# Fitting a minibinder to a DUF2442 domain-containing protein

This site on a DUF2442 domain-containing protein posed a mixed chemical problem. Hydrophobic side chains lay beside acidic ones and an extended loop, so a binder had to cover nonpolar surface while giving nearby polar groups suitable partners.

Target sequence: MRRIVTVKVLPGYRLELEFDDGVSGTVDLSEAVGKGVFALWCDPLAFDRVRIGSSGELVWDDRIDLCPDALYLKVTGKTPEDMFPALRDQPTHA

Starting minibinder, 86 residues: GKEVEVKMSIKELLEELREILKSGEFFRAILLFIELVKRMSKSPQIYKVSANELMIILPSGEELPIDYINARGTIKEYLKILEKAQ

A model of the two together, with the target as the first chain:
């Protein structure tokens, strides 16, 4: 499990992240804005309130928590199955 | 019944899943939740909707989509629903 050690808010619902293995990169979360729990980010001040949780995850207002491994995959371009081979056991929707 | 590989009980899976959900290991939580559903229902349908999303369809027809990026909150919500159905 990867842990986020640094987060920096950038314009446009973007974050600059550094992970506990020294990997760093930028993620763009703008496509999620307004969907489900991400309706929170429609408040222009809410996105800036990100913090790193005790498990190295990203948290907003105890409402949104984002998986550090999923964010790591976005930064590195790897697939979930590359990190978690057991996901290959599930079929793809026809 | 025939001999079968003995696995964790539903109660034991629930306890382990609750601990994993505190740890932030979202993908392990997804895998444990899949195992839990397989134990609680006969022949659920489980498949990847996209590179980052899984679908679980219960025998009742109830749909439980899981987007990997916020899976911990999603699974916590689903556990509340499943506990009420118990």
């Amino acid at each position: 499990m990867r842990r986020i050690v640094t987060v920096k808010v950038l314009p446009g619902y973007r974050l600059e992240l550094e992970f506990d293995d020294g990997v760093s990169g930028t993620v763009d979360l703008s496509e999620a804005v307004g969907k489900g729990v991400f309706a929170l980010w429609c408040d222009p001040l809410a996105f800036d309130r990100v913090r790193i949780g005790s498990s190295g995850e990203l948290v907003w207002d105890d409402r949104i928590d984002l998986c550090p491994d999923a964010l790591y995959l976005k930064v590195t371009g790897k697939t979930p199955e590359d990190m978690f081979p057991a996901l290959r056991d599930q079929p793809t929707h026809a | 019944g025939k001999e079968v590989e003995v696995k964790m009980s539903i109660k034991e899976l629930l306890e382990e899943l609750r601990e994993i959900l505190k740890s932030g290991e979202f993908f392990r939580a997804i895998l444990l939740f899949i195992e839990l559903v397989k134990r609680m229902s006969k022949s659920p349908q489980i498949y990847k909707v996209s590179a980052n999303e899984l679908m679980i369809i219960l025998p009742s027809g109830e749909e439980l989509p899981i987007d990997y990026i916020n899976a911990r909150g999603t699974i916590k919500e689903y556990l509340k629903i499943l506990e009420k159905a118990q």

All structures and outcomes here were computed, and none was verified in the laboratory.

Initially, binder F26 and F27 in helix 2 and I69 in a loop gathered around target C67. Binder strand 1 followed the target loop around P91, while binder K48 and R72 paired with acidic residues. Each design was compared with the parent sequence, meaning the best so far, and its changes were carried forward only if it ranked higher.

## 1. K48R and A51K

Combining K48R and A51K gave a large predicted loss. Binder K48, in strand 1, had formed a salt bridge with target E81, while loop residue A51 grazed target P80. The new binder could not be placed reliably, leaving the cause unclear.

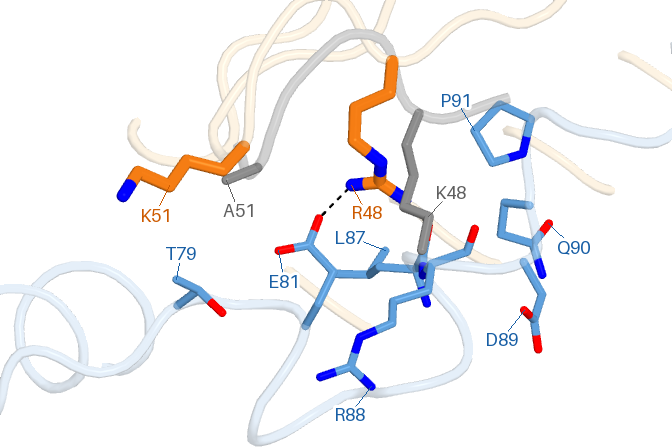
K48R and A51K near target T79, E81 and L87, with old side chains gray, new ones orange and target residues blue. Throughout, dashed lines are the polar contacts of just the one model drawn; the text goes by what most predictions agree on, which may be fewer bonds.

## 2. G24S and E25I

With G24S and E25I, the design ranked far lower. Both binder loop residues had been near target M1, and no dependable binding arrangement emerged. Losing glycine's flexibility or glutamate's charge may have mattered.

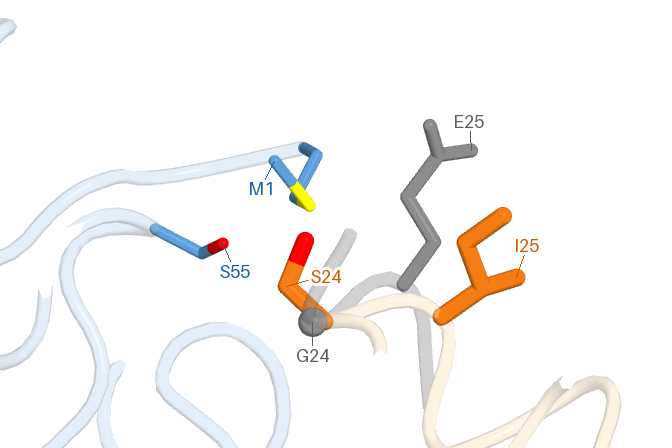
G24S and E25I beside target M1 and S55.

## 3. A51K

A51K alone produced a predicted loss. The lysine only brushed target T79 and P80, and binder F26 lost contact with target D65. In this parent sequence, the longer side chain apparently offered little in return.

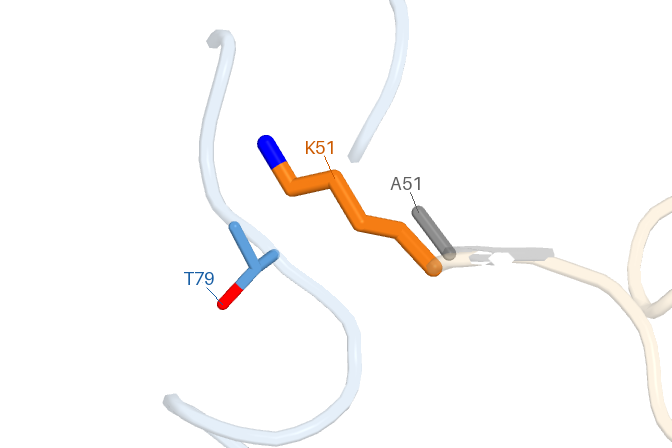
A51K beside target T79.

## 4. F26Y and K48R

F26Y with K48R greatly improved the modelled interface, and both entered the parent sequence. Binder Y26 kept the ring's contacts with target L66, C67 and P68 and added a hydrogen bond to D65, a natural partner for its hydroxyl.

Binder R48 retained the salt bridge to target E81 and hydrogen bonds to the L87 and P91 backbone. It also bonded to the target's Q90 backbone and reached T92. Arginine's broad guanidinium group can serve several acceptors, which plausibly suited this loop, but neither change was tested alone.

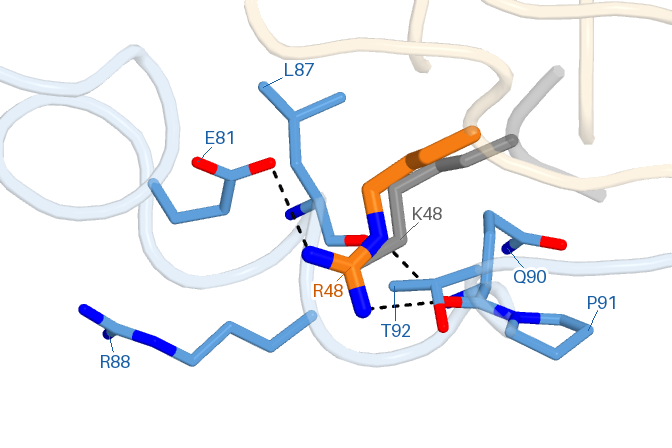
K48R among target E81, L87, Q90, P91 and T92.

## 5. Q45F and I69M

After Q45F and I69M, the modelled interface deteriorated sharply. Binder F45 in strand 1 met target P91, and M69 extended to target L29. However, binder Y26 lost target P68, and F27 lost target A70 and P80. The added contacts may have come at the expense of helix 2.

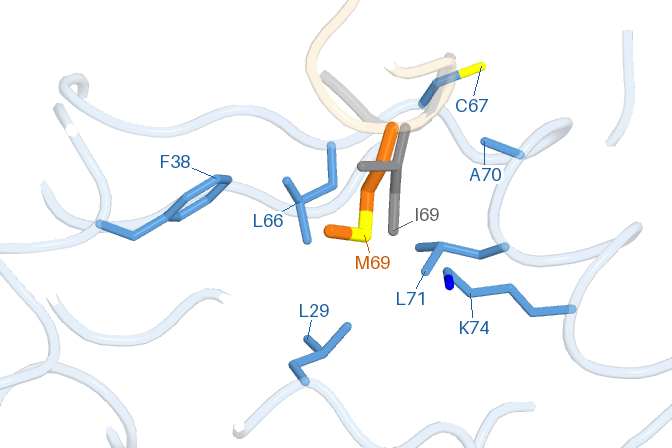
I69M among target L29, L66, A70 and L71.

## 6. G24E and L31E

G24E plus L31E ranked far lower, with no trustworthy placement. Binder L31 in helix 2 had rested against target A86 and L87. A carboxylate would probably suit that nonpolar patch poorly, although replacing the loop glycine could also have contributed.

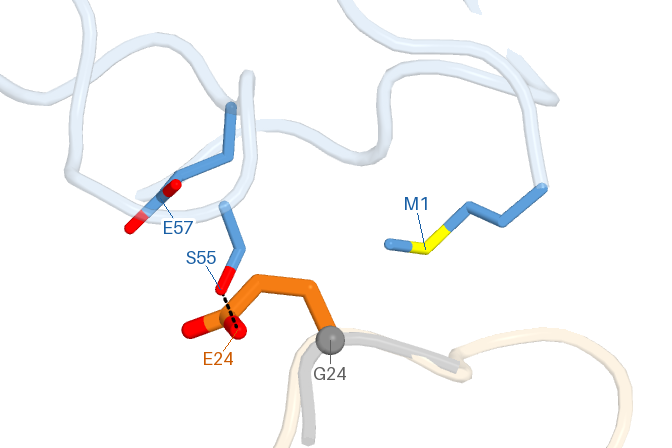
G24E near target M1, S55 and E57.

## 7. Y68W

Y68W brought a large predicted loss. In this binder loop, tyrosine had touched target P80, and tryptophan reached L73 and L87 as well. Meanwhile, binder F27, L31 and I46 lost target P80, A86 and Q90, respectively, suggesting that the bigger ring disturbed the surrounding fit.

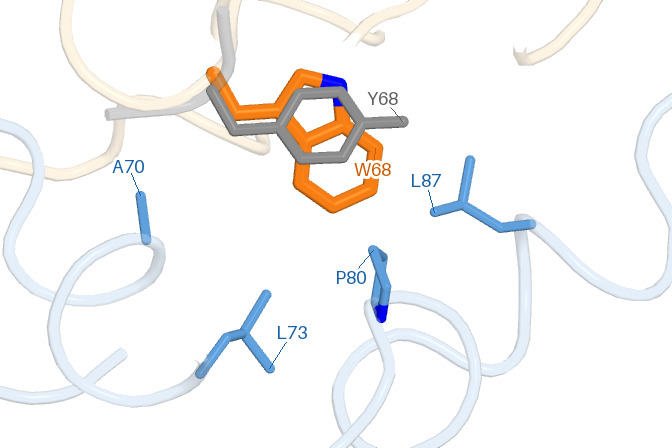
Y68W among target A70, L73, P80 and L87.

## 8. R72Y

The R72Y design ranked far lower. Binder R72 in helix 3 had formed salt bridges with target E57 and D65, which neutral tyrosine cannot do. That probably explained the result, though the new complex was too uncertain to inspect.

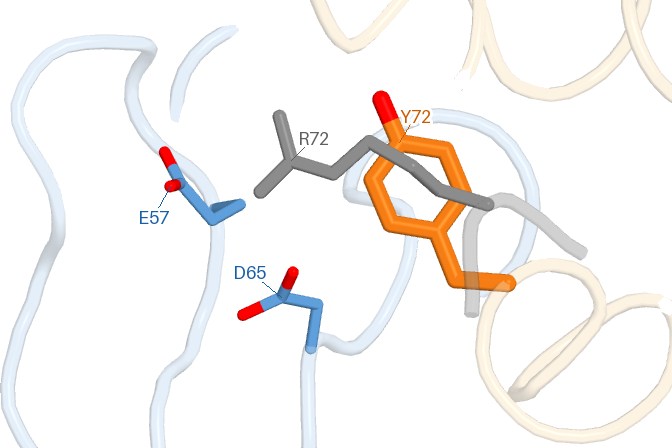
R72Y beside target E57 and D65.

## 9. Y47H and A51M

Y47H and A51M made the modelled interface deteriorate markedly. Binder Y47 in strand 1 had lain against target P91, H93 and A94, whereas histidine merely skimmed T92. Binder M51 reached target T79, but R48 lost its hydrogen bonds to the target's L87 and Q90 backbone. The larger ring may have helped position that loop.

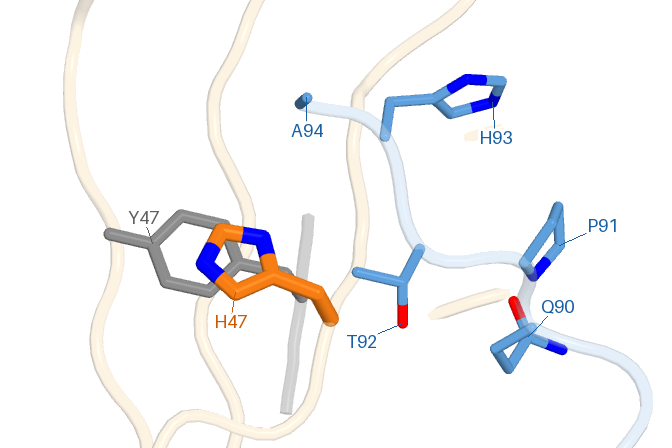
Y47H beside target P91, T92, H93 and A94.

## 10. I46M and G73R

Pairing I46M with G73R led to a large predicted loss. Binder R73 in helix 3 gained a salt bridge to target D65 and a hydrogen bond to the target's R63 backbone. In binder strand 1, however, M46 scarcely reached target Q90, and Y47 lost target A94. The new polar contacts seemingly could not offset the looser fit.

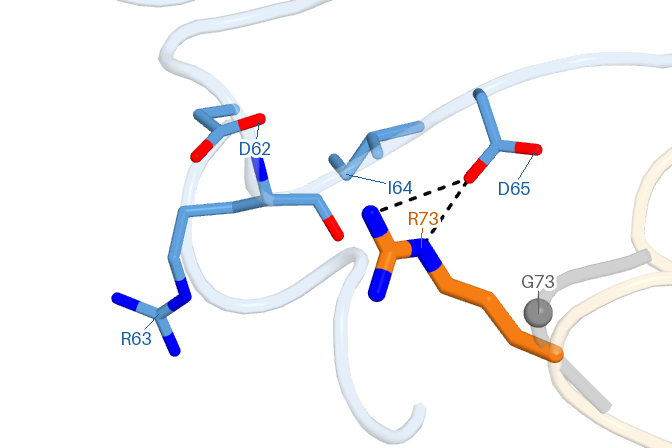
G73R near target R63 and D65.

## 11. K22Y and I69V

K22Y together with I69V ranked far lower and left the binder's position uncertain. Binder K22 in helix 1 had only grazed target S55, while I69 nestled against target L66, A70, L71 and K74. Valine may have been too short, but its effect was not isolated.

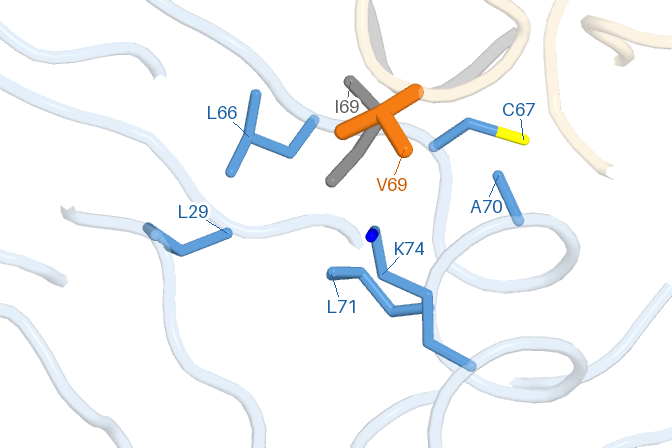
I69V among target L66, A70, L71 and K74.

## 12. S23A and G24L

S23A and G24L gave a large predicted loss, without a reliable complex. These binder residues, where helix 1 entered a loop, had lightly touched target S55. Every replacement of G24 accompanied a loss, hinting that the turn favored glycine, although each came with another change.

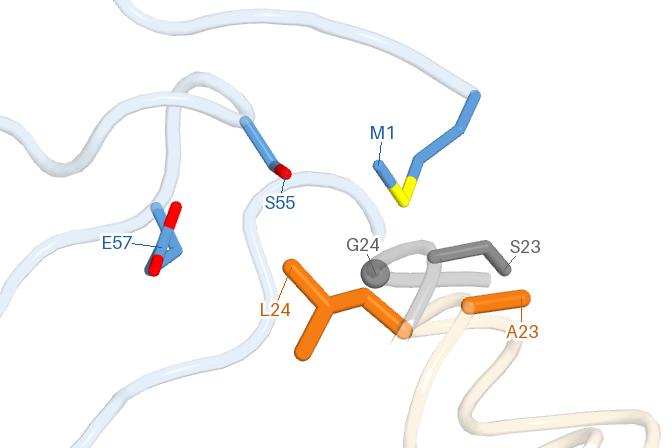
S23A and G24L near target M1, S55 and E57.

## 13. I34Y and R48V

The design carrying I34Y and R48V ranked far lower and could not be positioned with confidence. Binder I34 in helix 2 had contacted target Q90. Valine could not reproduce binder R48's salt bridge or side-chain hydrogen bonds, a likely cost, though tyrosine's bulk may also have interfered.

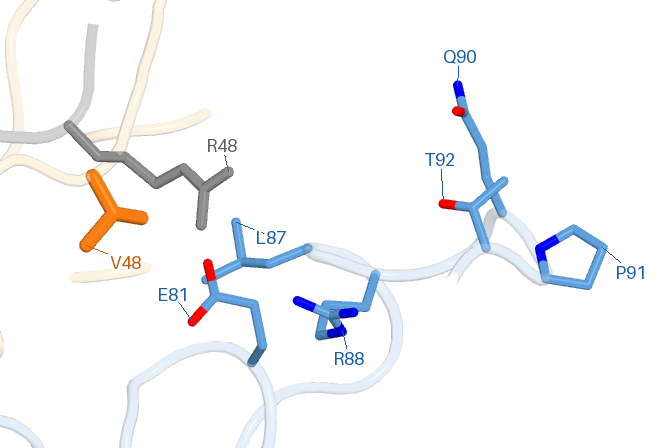
R48V among target E81, L87, Q90 and P91.

## 14. I20A

I20A yielded a predicted gain and joined the parent sequence. Neither side chain at this position in binder helix 1 touched the target consistently, so the contacts did not explain the result.

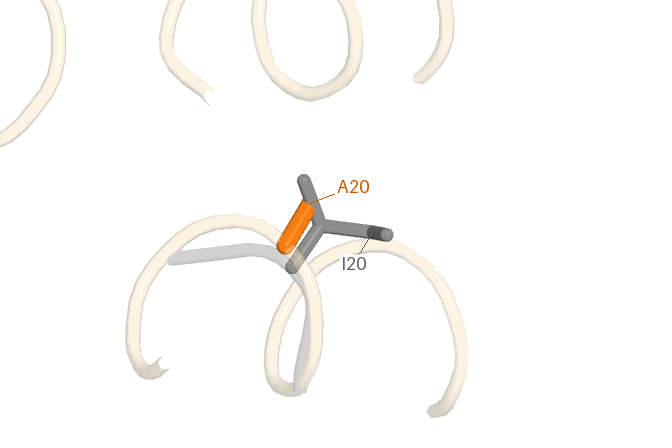
I20A, with no target residue close enough to be drawn.

## 15. Y47M and N52Q

With Y47M and N52Q, the modelled interface deteriorated greatly. Binder loop residue Q52 settled against target K74, but M47 kept only target H93, giving up P91 and A94. Binder R48 again lost its bonds to the target's L87 and Q90 backbone, reinforcing the idea that Y47 supported its neighbor.

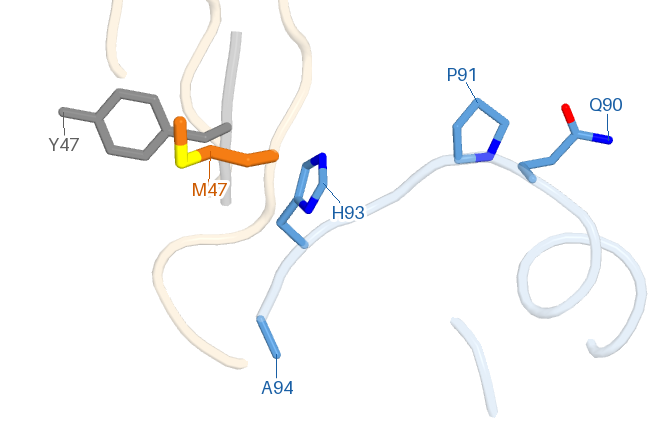
Y47M beside target Q90, P91, H93 and A94.

## 16. A51K and I69M

A51K combined with I69M ranked higher, and both were carried forward. Binder K51 leaned on target P80, and nearby N52 gained a hydrogen bond to target K74. Binder M69 traded target A70 and K74 for L29 while keeping L66, L71 and the backbone bond to C67. Its flexible chain plausibly suited these leucines.

Both changes had appeared in lower-ranked designs, so their value seemed to depend on the surrounding sequence.

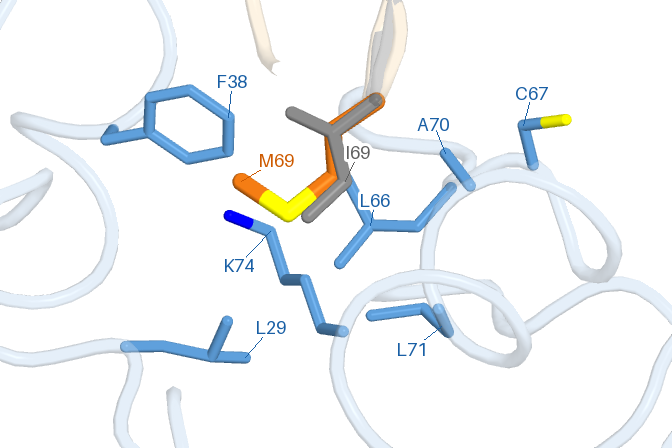
I69M among target L29, L66, C67 and L71.

## 17. M69S

M69S caused a large predicted loss, and no credible bound arrangement remained. A small, polar serine in this binder loop probably could not cover target L29, L66 and L71 as methionine had.

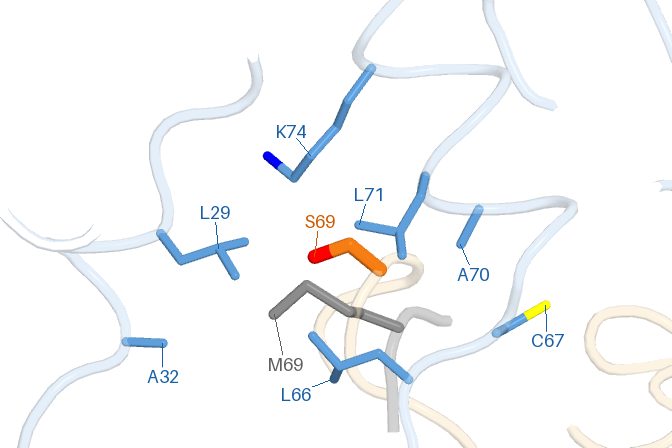
M69S near target L29, L66 and L71.

## What the target wants from a binder

Design 16 was the best overall and ranked far higher than the start, with a confidently predicted interface. It carried I20A, F26Y, K48R, A51K and I69M.

Final sequence: GKEVEVKMSIKELLEELREALKSGEYFRAILLFIELVKRMSKSPQIYRVSKNELMIILPSGEELPIDYMNARGTIKEYLKILEKAQ

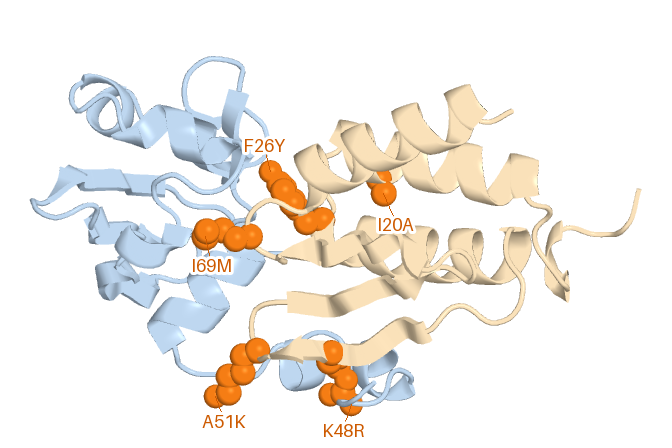
The final complex, with the target pale blue, the binder pale orange and side chains that differ from the start as orange spheres.

The predictions favored a hydrophobic center, with binder F27 and L31 against target L87, and methionine or isoleucine at binder position 69 against target L66 and L71. Around it, they favored partners for the target's acids: binder Y26 for D65, R72 for E57 and D65, and R48 for E81. Binder Y47 and R48 together held the target's terminal loop through ring contacts and hydrogen bonds. Alanine was preferred at binder position 20 for unclear reasons, and lysine at 51 only in context.

The changes to avoid most clearly were tryptophan at binder position 68, serine at 69 and tyrosine at 72. Paired changes also cautioned against replacing binder G24 or Y47, charging L31 or shortening R48. Added contacts often accompanied a predicted loss when established ones were given up elsewhere.